The target was a BMC domain-containing protein.

Target sequence: MGKIGNAIGVLEISYYSNTVVVVDRALKAADVDIVSFHKKLGGKLCHAVLAGGTSAVEAAIEAAVQAAETVGSDAIKVAAVINAPHPEIMKLLNMIE

Starting nanobody, numbered sequentially rather than by an antibody scheme: QLQLVESGGGLVQPGGSLRLSCEASGFTFKNLLMGWYRQAPGKQRELVAFIILSSLTGYADSVKGRFTISRDNAKNTVYLQMNSLRPEDTAIYYCAAQPFYSSDGAIYWGKGTPVTVSS

The predicted pose of the binder on its target:
Amino acid sequence: MGKIGNAIGVLEISYYSNTVVVVDRALKAADVDIVSFHKKLGGKLCHAVLAGGTSAVEAAIEAAVQAAETVGSDAIKVAAVINAPHPEIMKLLNMIE
Amino acid sequence: QLQLVESGGGLVQPGGSLRLSCEASGFTFKNLLMGWYRQAPGKQRELVAFIILSSLTGYADSVKGRFTISRDNAKNTVYLQMNSLRPEDTAIYYCAAQPFYSSDGAIYWGKGTPVTVSS
């Protein structure tokens, strides 16, 4: 398993500008990496996936939720931790590649 | 509590298509990581495709370009569109879910739907 821990954090956020703020705070709060990022609907909806150890991912997601209050408390549509995703899913999220 | 019911399997000729469906109940559907797995006789179960959120997807190399996973949150259903089927796609196909916020990382499995690709 490359440098990726046992957990992922998933974020679905309205608007790209909000996503930049929220993800920046998440990355500064804990030792996690961005392993996936997609813009949808011309940037009106964004998906970000963070990976790391369970505690780090939990801290990053908490920081993201707190940061959302500065950009609009409804900016985050989904913020969640998936603990121990199936190993083949971790592999395909390009965490090894 | 969380229940997964697959349908759409059957017998098909090589080059044919099938669409598998899996309806989930007992949990907020948009908060599920959904996947399709398959197990052929004498082989280990393997991931075929997954979907997180509305469209964050991934596919096993053996099915890329032929299979498409999608979800319809209004119907609490995940789909697997299987095109250009080959005899090596013969397997029991399982729907699986991992809920967000699960502390133990448990994976919930459907009963499986058999797919046979045979001339």

All structures and outcomes described here were computed, and none has been tested in the laboratory.

The first variant made the change Q98R in CDR3 of the starting design, where Gln98 hydrogen-bonded to the backbone of target Ala84 and His86 and lay against Pro85. The change was predicted to be very harmful and was dropped. The variant could not be placed reliably on the target. Arginine may have been too long and flexible to reproduce those backbone bonds.

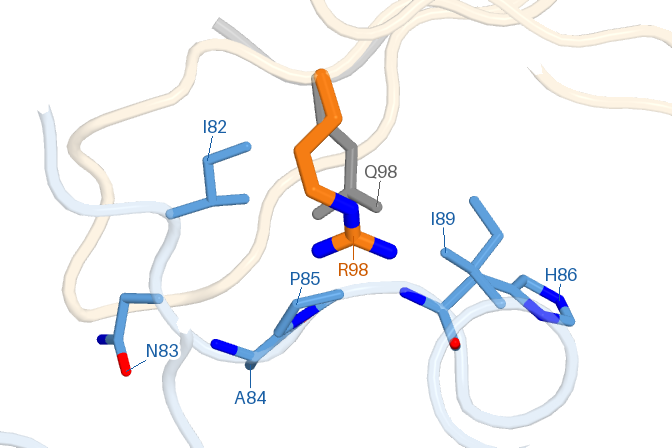
Q98R overlaid on the baseline pose near target Ala84, Pro85 and His86, with the old side chain in gray, the new one in orange and target residues in blue. These views use one predicted model apiece and draw its polar contacts as dashes; the text counts only contacts that most of the models share.

In CDR2, S54V replaced a serine that only grazed target Glu12, Leu45 and His47. This was predicted to be harmless but brought no gain, so the baseline kept serine. Valine formed no lasting contact with the target, suggesting that the position contributed little in this pose.

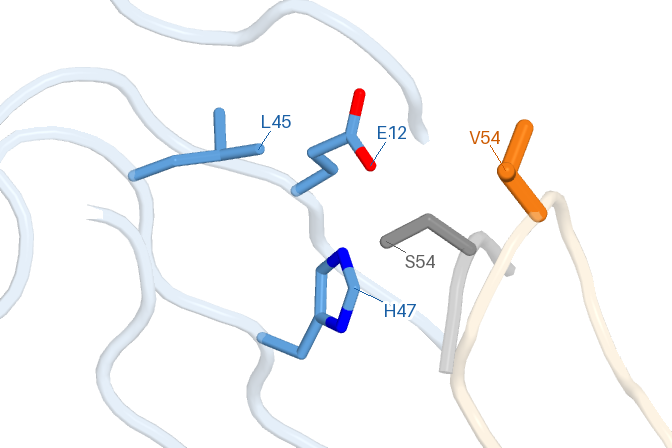
S54V beside target Glu12, Leu45 and His47.

Binder Phe50, also in CDR2, rested on the target's helical residues Ile89, Leu92 and Leu93. Changing it to threonine, F50T, was predicted to be severely harmful, and phenylalanine stayed. No dependable binding arrangement emerged, probably because a small, partly polar side chain could not cover this hydrophobic surface.

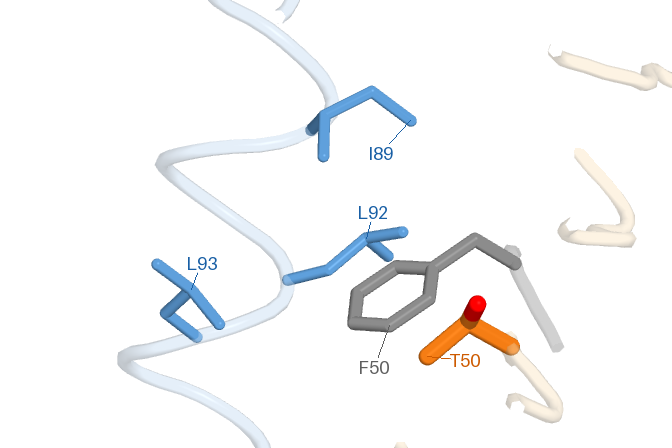
F50T with target Ile89, Leu92 and Leu93.

Y101F removed the hydroxyl from a CDR3 tyrosine that hydrogen-bonded to the backbone of target Ala79, touched Ala80 and paired its own backbone with that of Val81. Predicted to be strongly harmful, the change was discarded. The binding mode became uncertain. Since the ring was preserved, the likely cause was the loss of a polar group able to bond to the target strand.

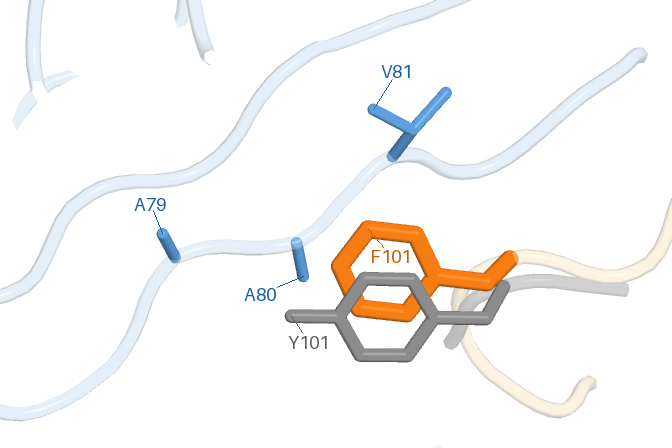
Y101F along target Ala79, Ala80 and Val81.

Q98Y put an aromatic ring in place of the binder glutamine that engaged the target loop at Ala84, Pro85 and His86. It was predicted to be very helpful, and the variant became the baseline. Tyr98 kept a hydrogen bond to the backbone of target His86 and packed against Ile82, His86 and Ile89, plausibly combining a polar anchor with more buried hydrophobic surface.

The pose also shifted, which may have supplied part of the gain. Binder Lys30 now bonded to the backbone of target Lys77 and touched Val78, while binder Tyr37 traded its contact with target His86 for a hydrogen bond to Glu88. Binder Leu33 left target Ile82, and binder Leu47 lost its backbone bond to target Glu88.

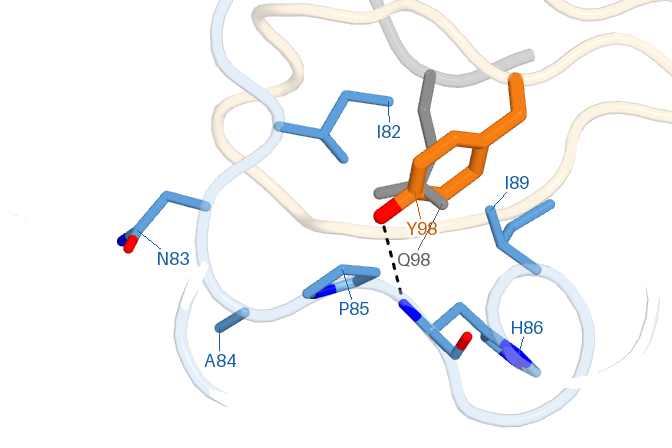
Q98Y among target Ile82, Ala84, Pro85, His86 and Ile89.

On this baseline, L56F enlarged a CDR2 leucine lodged against target His38, His47 and Ile96. The change was predicted to be highly harmful and was not retained. The variant had no well-defined position on the target, perhaps because the rigid ring did not fit the space that leucine filled.

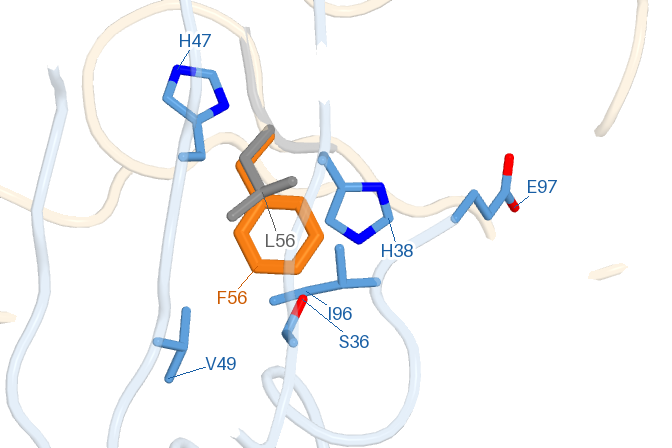
L56F superimposed on the baseline pose, with target His38, His47 and Ile96.

L53Y altered the CDR2 leucine that contacted Val10, Glu12, His47 and Val78 on the target's strands. Leucine was kept, as the change was predicted to be very harmful. Tyrosine still touched target Val10 and Val78 and reached Ala80, but left Glu12 and His47. Binder Lys30 lost its hold on target Lys77 and Val78, and binder Ser54 lost its backbone bond to target Glu12. Accommodating the larger ring seemed to disturb the surrounding contacts.

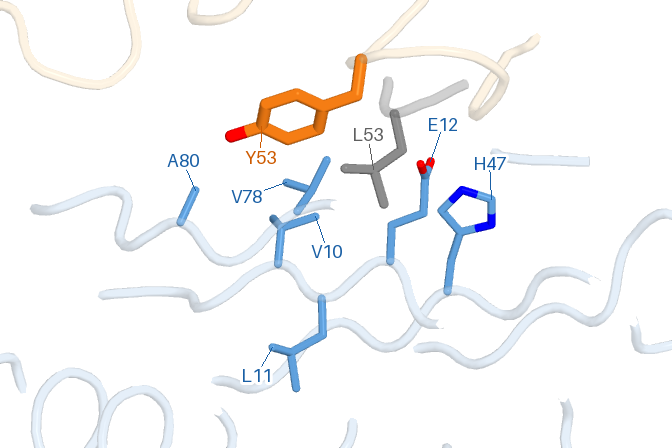
L53Y against target Val10, Glu12, His47, Val78 and Ala80.

Thr57 of CDR2 shared a backbone-to-backbone hydrogen bond with target Glu97. The change T57P was predicted to be strongly harmful and was set aside. The bond itself survived, and binder Ser55 gained a backbone bond to target Lys40. However, binder Tyr59 now only touched target Glu97 instead of bonding to it, and binder Tyr37 and Ile107 lost packing against target Glu88 and Ile89, respectively. Proline's constrained backbone may have altered how the binder sat.

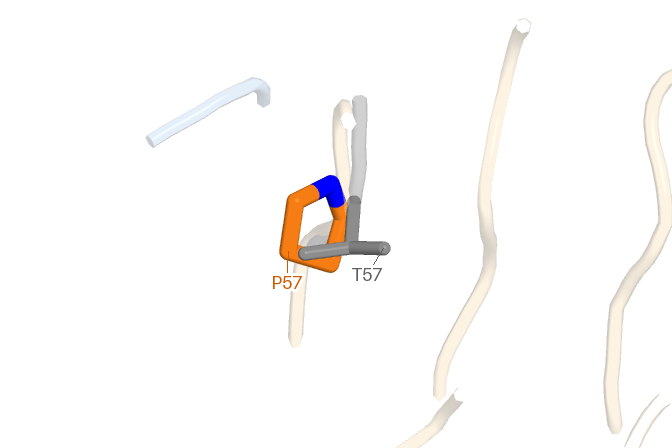
T57P, with no target residue near enough to be drawn.

Y98M exchanged the binder tyrosine, which touched target Ile82, His86 and Ile89 and bonded to the His86 backbone, for methionine. This was predicted to be severely harmful, leaving the baseline as it was. No reliable complex was obtained. Methionine lacks both the ring and the hydroxyl, so hydrophobic character alone appeared insufficient here.

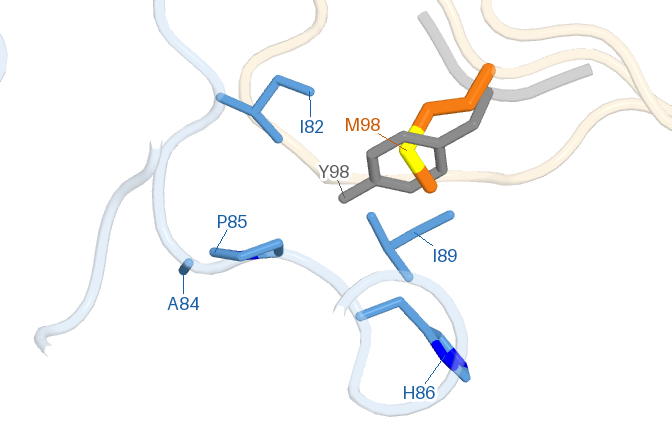
Y98M near target Ile82, His86 and Ile89.

L56I swapped the binder leucine lying against target His38, His47 and Ile96 for its isomer. The swap was predicted to be very harmful and was rejected. Isoleucine touched the same target residues, but hydrogen bonds from binder Ser54 to target Glu12 and from binder Tyr37 to target Glu88 disappeared. Branching nearer the backbone may have displaced the loop. Together with L56F, this suggested a site sensitive to side-chain shape.

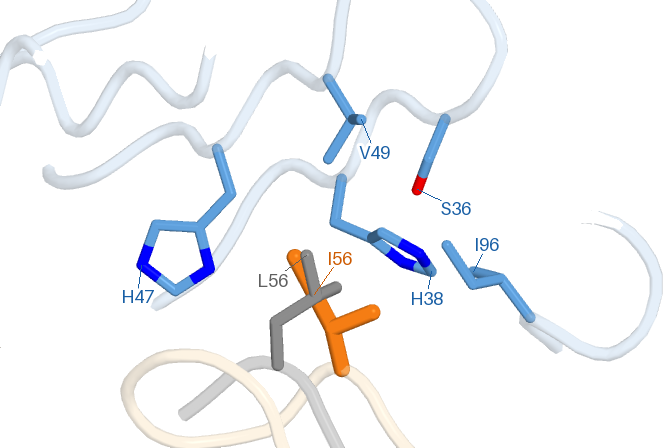
L56I with target His38, His47 and Ile96.

In CDR3, I107V shortened an isoleucine that spanned target His86, Glu88 and Ile89. Removing that one carbon was predicted to be highly harmful, so isoleucine remained. Valine reached only His86, and binder Lys30 lost its contacts with target Lys77 and Val78. The extra length probably helped seat the binder against the start of the target helix.

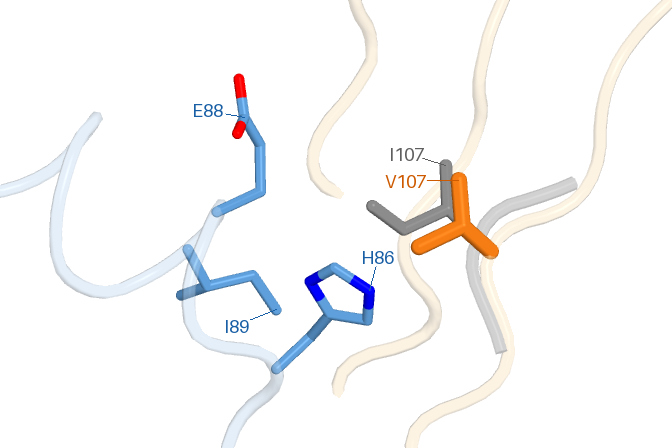
I107V beside target His86, Glu88 and Ile89.

S54D introduced an acidic side chain at binder Ser54, which in the current baseline bonded to target Glu12 through both its backbone and its hydroxyl. It was predicted to be strongly harmful and was not carried forward. The binder's placement became unreliable, plausibly through repulsion between aspartate and glutamate. The valine tolerated earlier was uncharged and had been tried before the pose shifted.

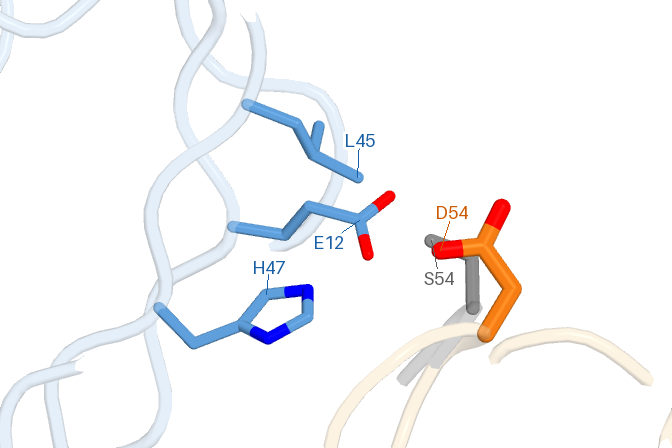
S54D laid onto the baseline pose near target Glu12, Leu45 and His47.

With L53K, a positive charge replaced the binder leucine covering target Val10, Glu12, His47 and Val78. The change, predicted to be very harmful, was dropped. No convincing pose was found. Any attraction to target Glu12 was presumably outweighed by placing a charge against the valines. As with tyrosine, the result pointed to a preference for a compact aliphatic side chain.

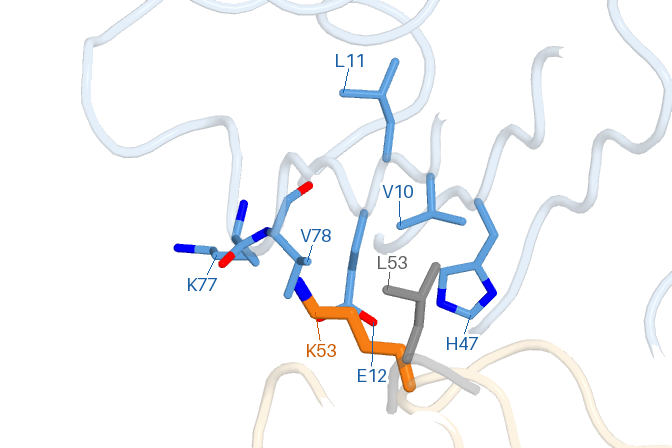
L53K overlaid on the baseline pose, with target Val10, Glu12, His47 and Val78.

Y59R changed a CDR2 tyrosine whose backbone hydrogen-bonded to target Glu97. This was predicted to be helpful and entered the baseline. Arg59 preserved the backbone bond and added a salt bridge to the same glutamate, while binder Lys64 lost its own salt bridge there. Binder Ser55 also gained a backbone bond to target Lys40. Arginine may have been a better-placed partner for the acid than the lysine had been.

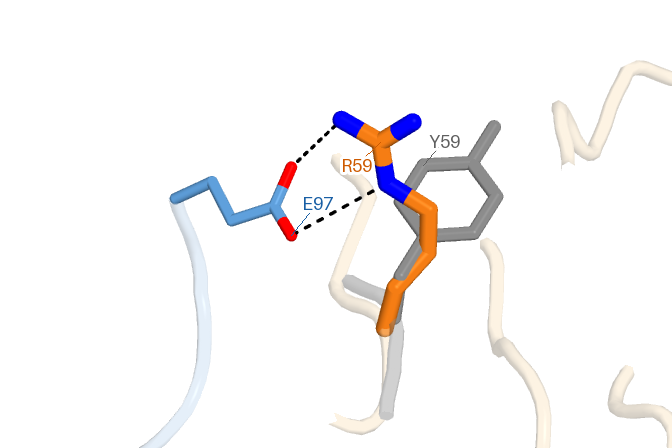
Y59R next to target Glu97.

S55H placed a histidine at the CDR2 serine whose backbone now bonded to target Lys40. The change was predicted to be helpful, and the variant was adopted as the baseline. In place of that bond, His55 lay against target Lys40, Leu41 and His47. The imidazole ring probably covered surface that serine was too small to reach.

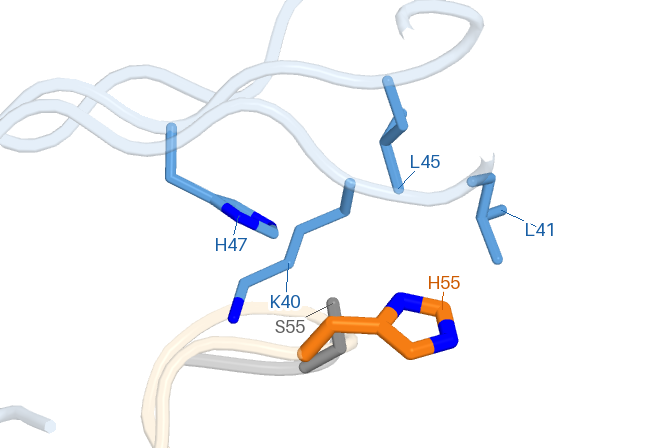
S55H among target Lys40, Leu41 and His47.

Y101N put a small amide in place of the CDR3 tyrosine that bonded to the backbone of target Ala79 and touched Ala80. It was predicted to be harmless, with no clear advantage, and the baseline kept tyrosine. Asn101 bonded to the backbone of target Val81 instead, and binder Tyr98 regained contact with target Ile82. Alongside Y101F, this suggested that a side-chain hydrogen bond to the strand mattered more than the ring, although the two changes were made on different baselines.

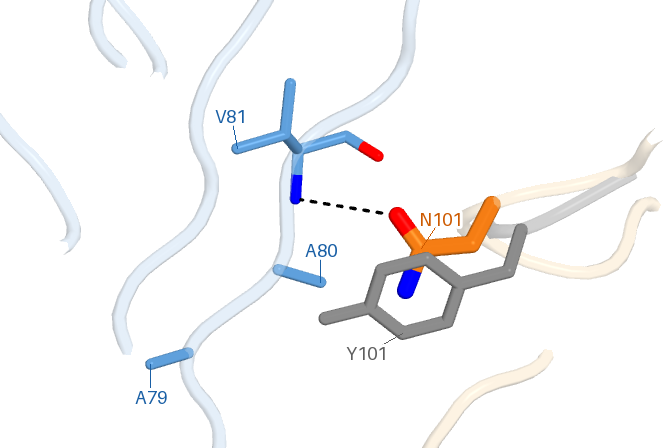
Y101N along target Ala79, Ala80 and Val81.

The best design carried Q98Y, Y59R and S55H. It was predicted to be far better than the starting nanobody, with a confidently modelled interface.

Final sequence: QLQLVESGGGLVQPGGSLRLSCEASGFTFKNLLMGWYRQAPGKQRELVAFIILSHLTGRADSVKGRFTISRDNAKNTVYLQMNSLRPEDTAIYYCAAYPFYSSDGAIYWGKGTPVTVSS

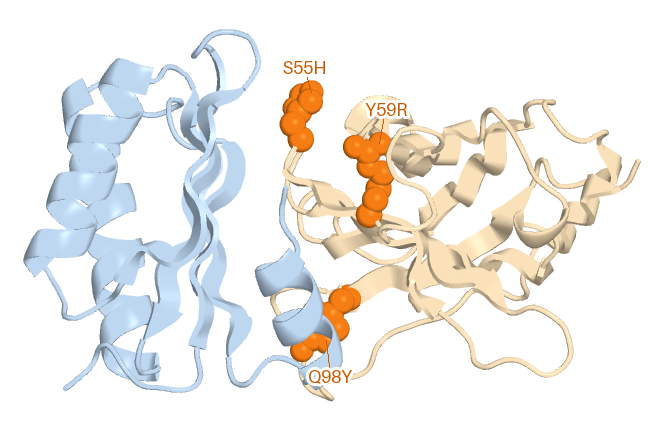
The final complex, with the target in pale blue, the binder in pale orange and the side chains that differ from the start as orange spheres.

Overall, the predictions favored closely fitted hydrophobic side chains supported by polar anchors. At the target's helix and adjoining residues, they favored binder Phe50 against Leu92, Met95 and Ile96, binder Ile107 across His86, Glu88 and Ile89, and a tyrosine at binder position 98 that both packed and bonded to the backbone. On the strands, they favored leucines at binder positions 53 and 56, a small uncharged partner for target Glu12 at position 54, and a hydrogen-bonding side chain at position 101. Binder Phe100 also covered the strands but was never varied. At the target's loops, the preferred binder residues were His55, beside target Lys40 and Leu41, and the positively charged Arg59, opposite target Glu97.

The predictions disfavored shrinking binder residues 50 or 107, placing aromatic rings at 53 or 56, and moving the branch point at 56. They also weighed against lysine at 53, an acid at 54, proline at 57, arginine or methionine at 98, and a ring without its hydroxyl at 101.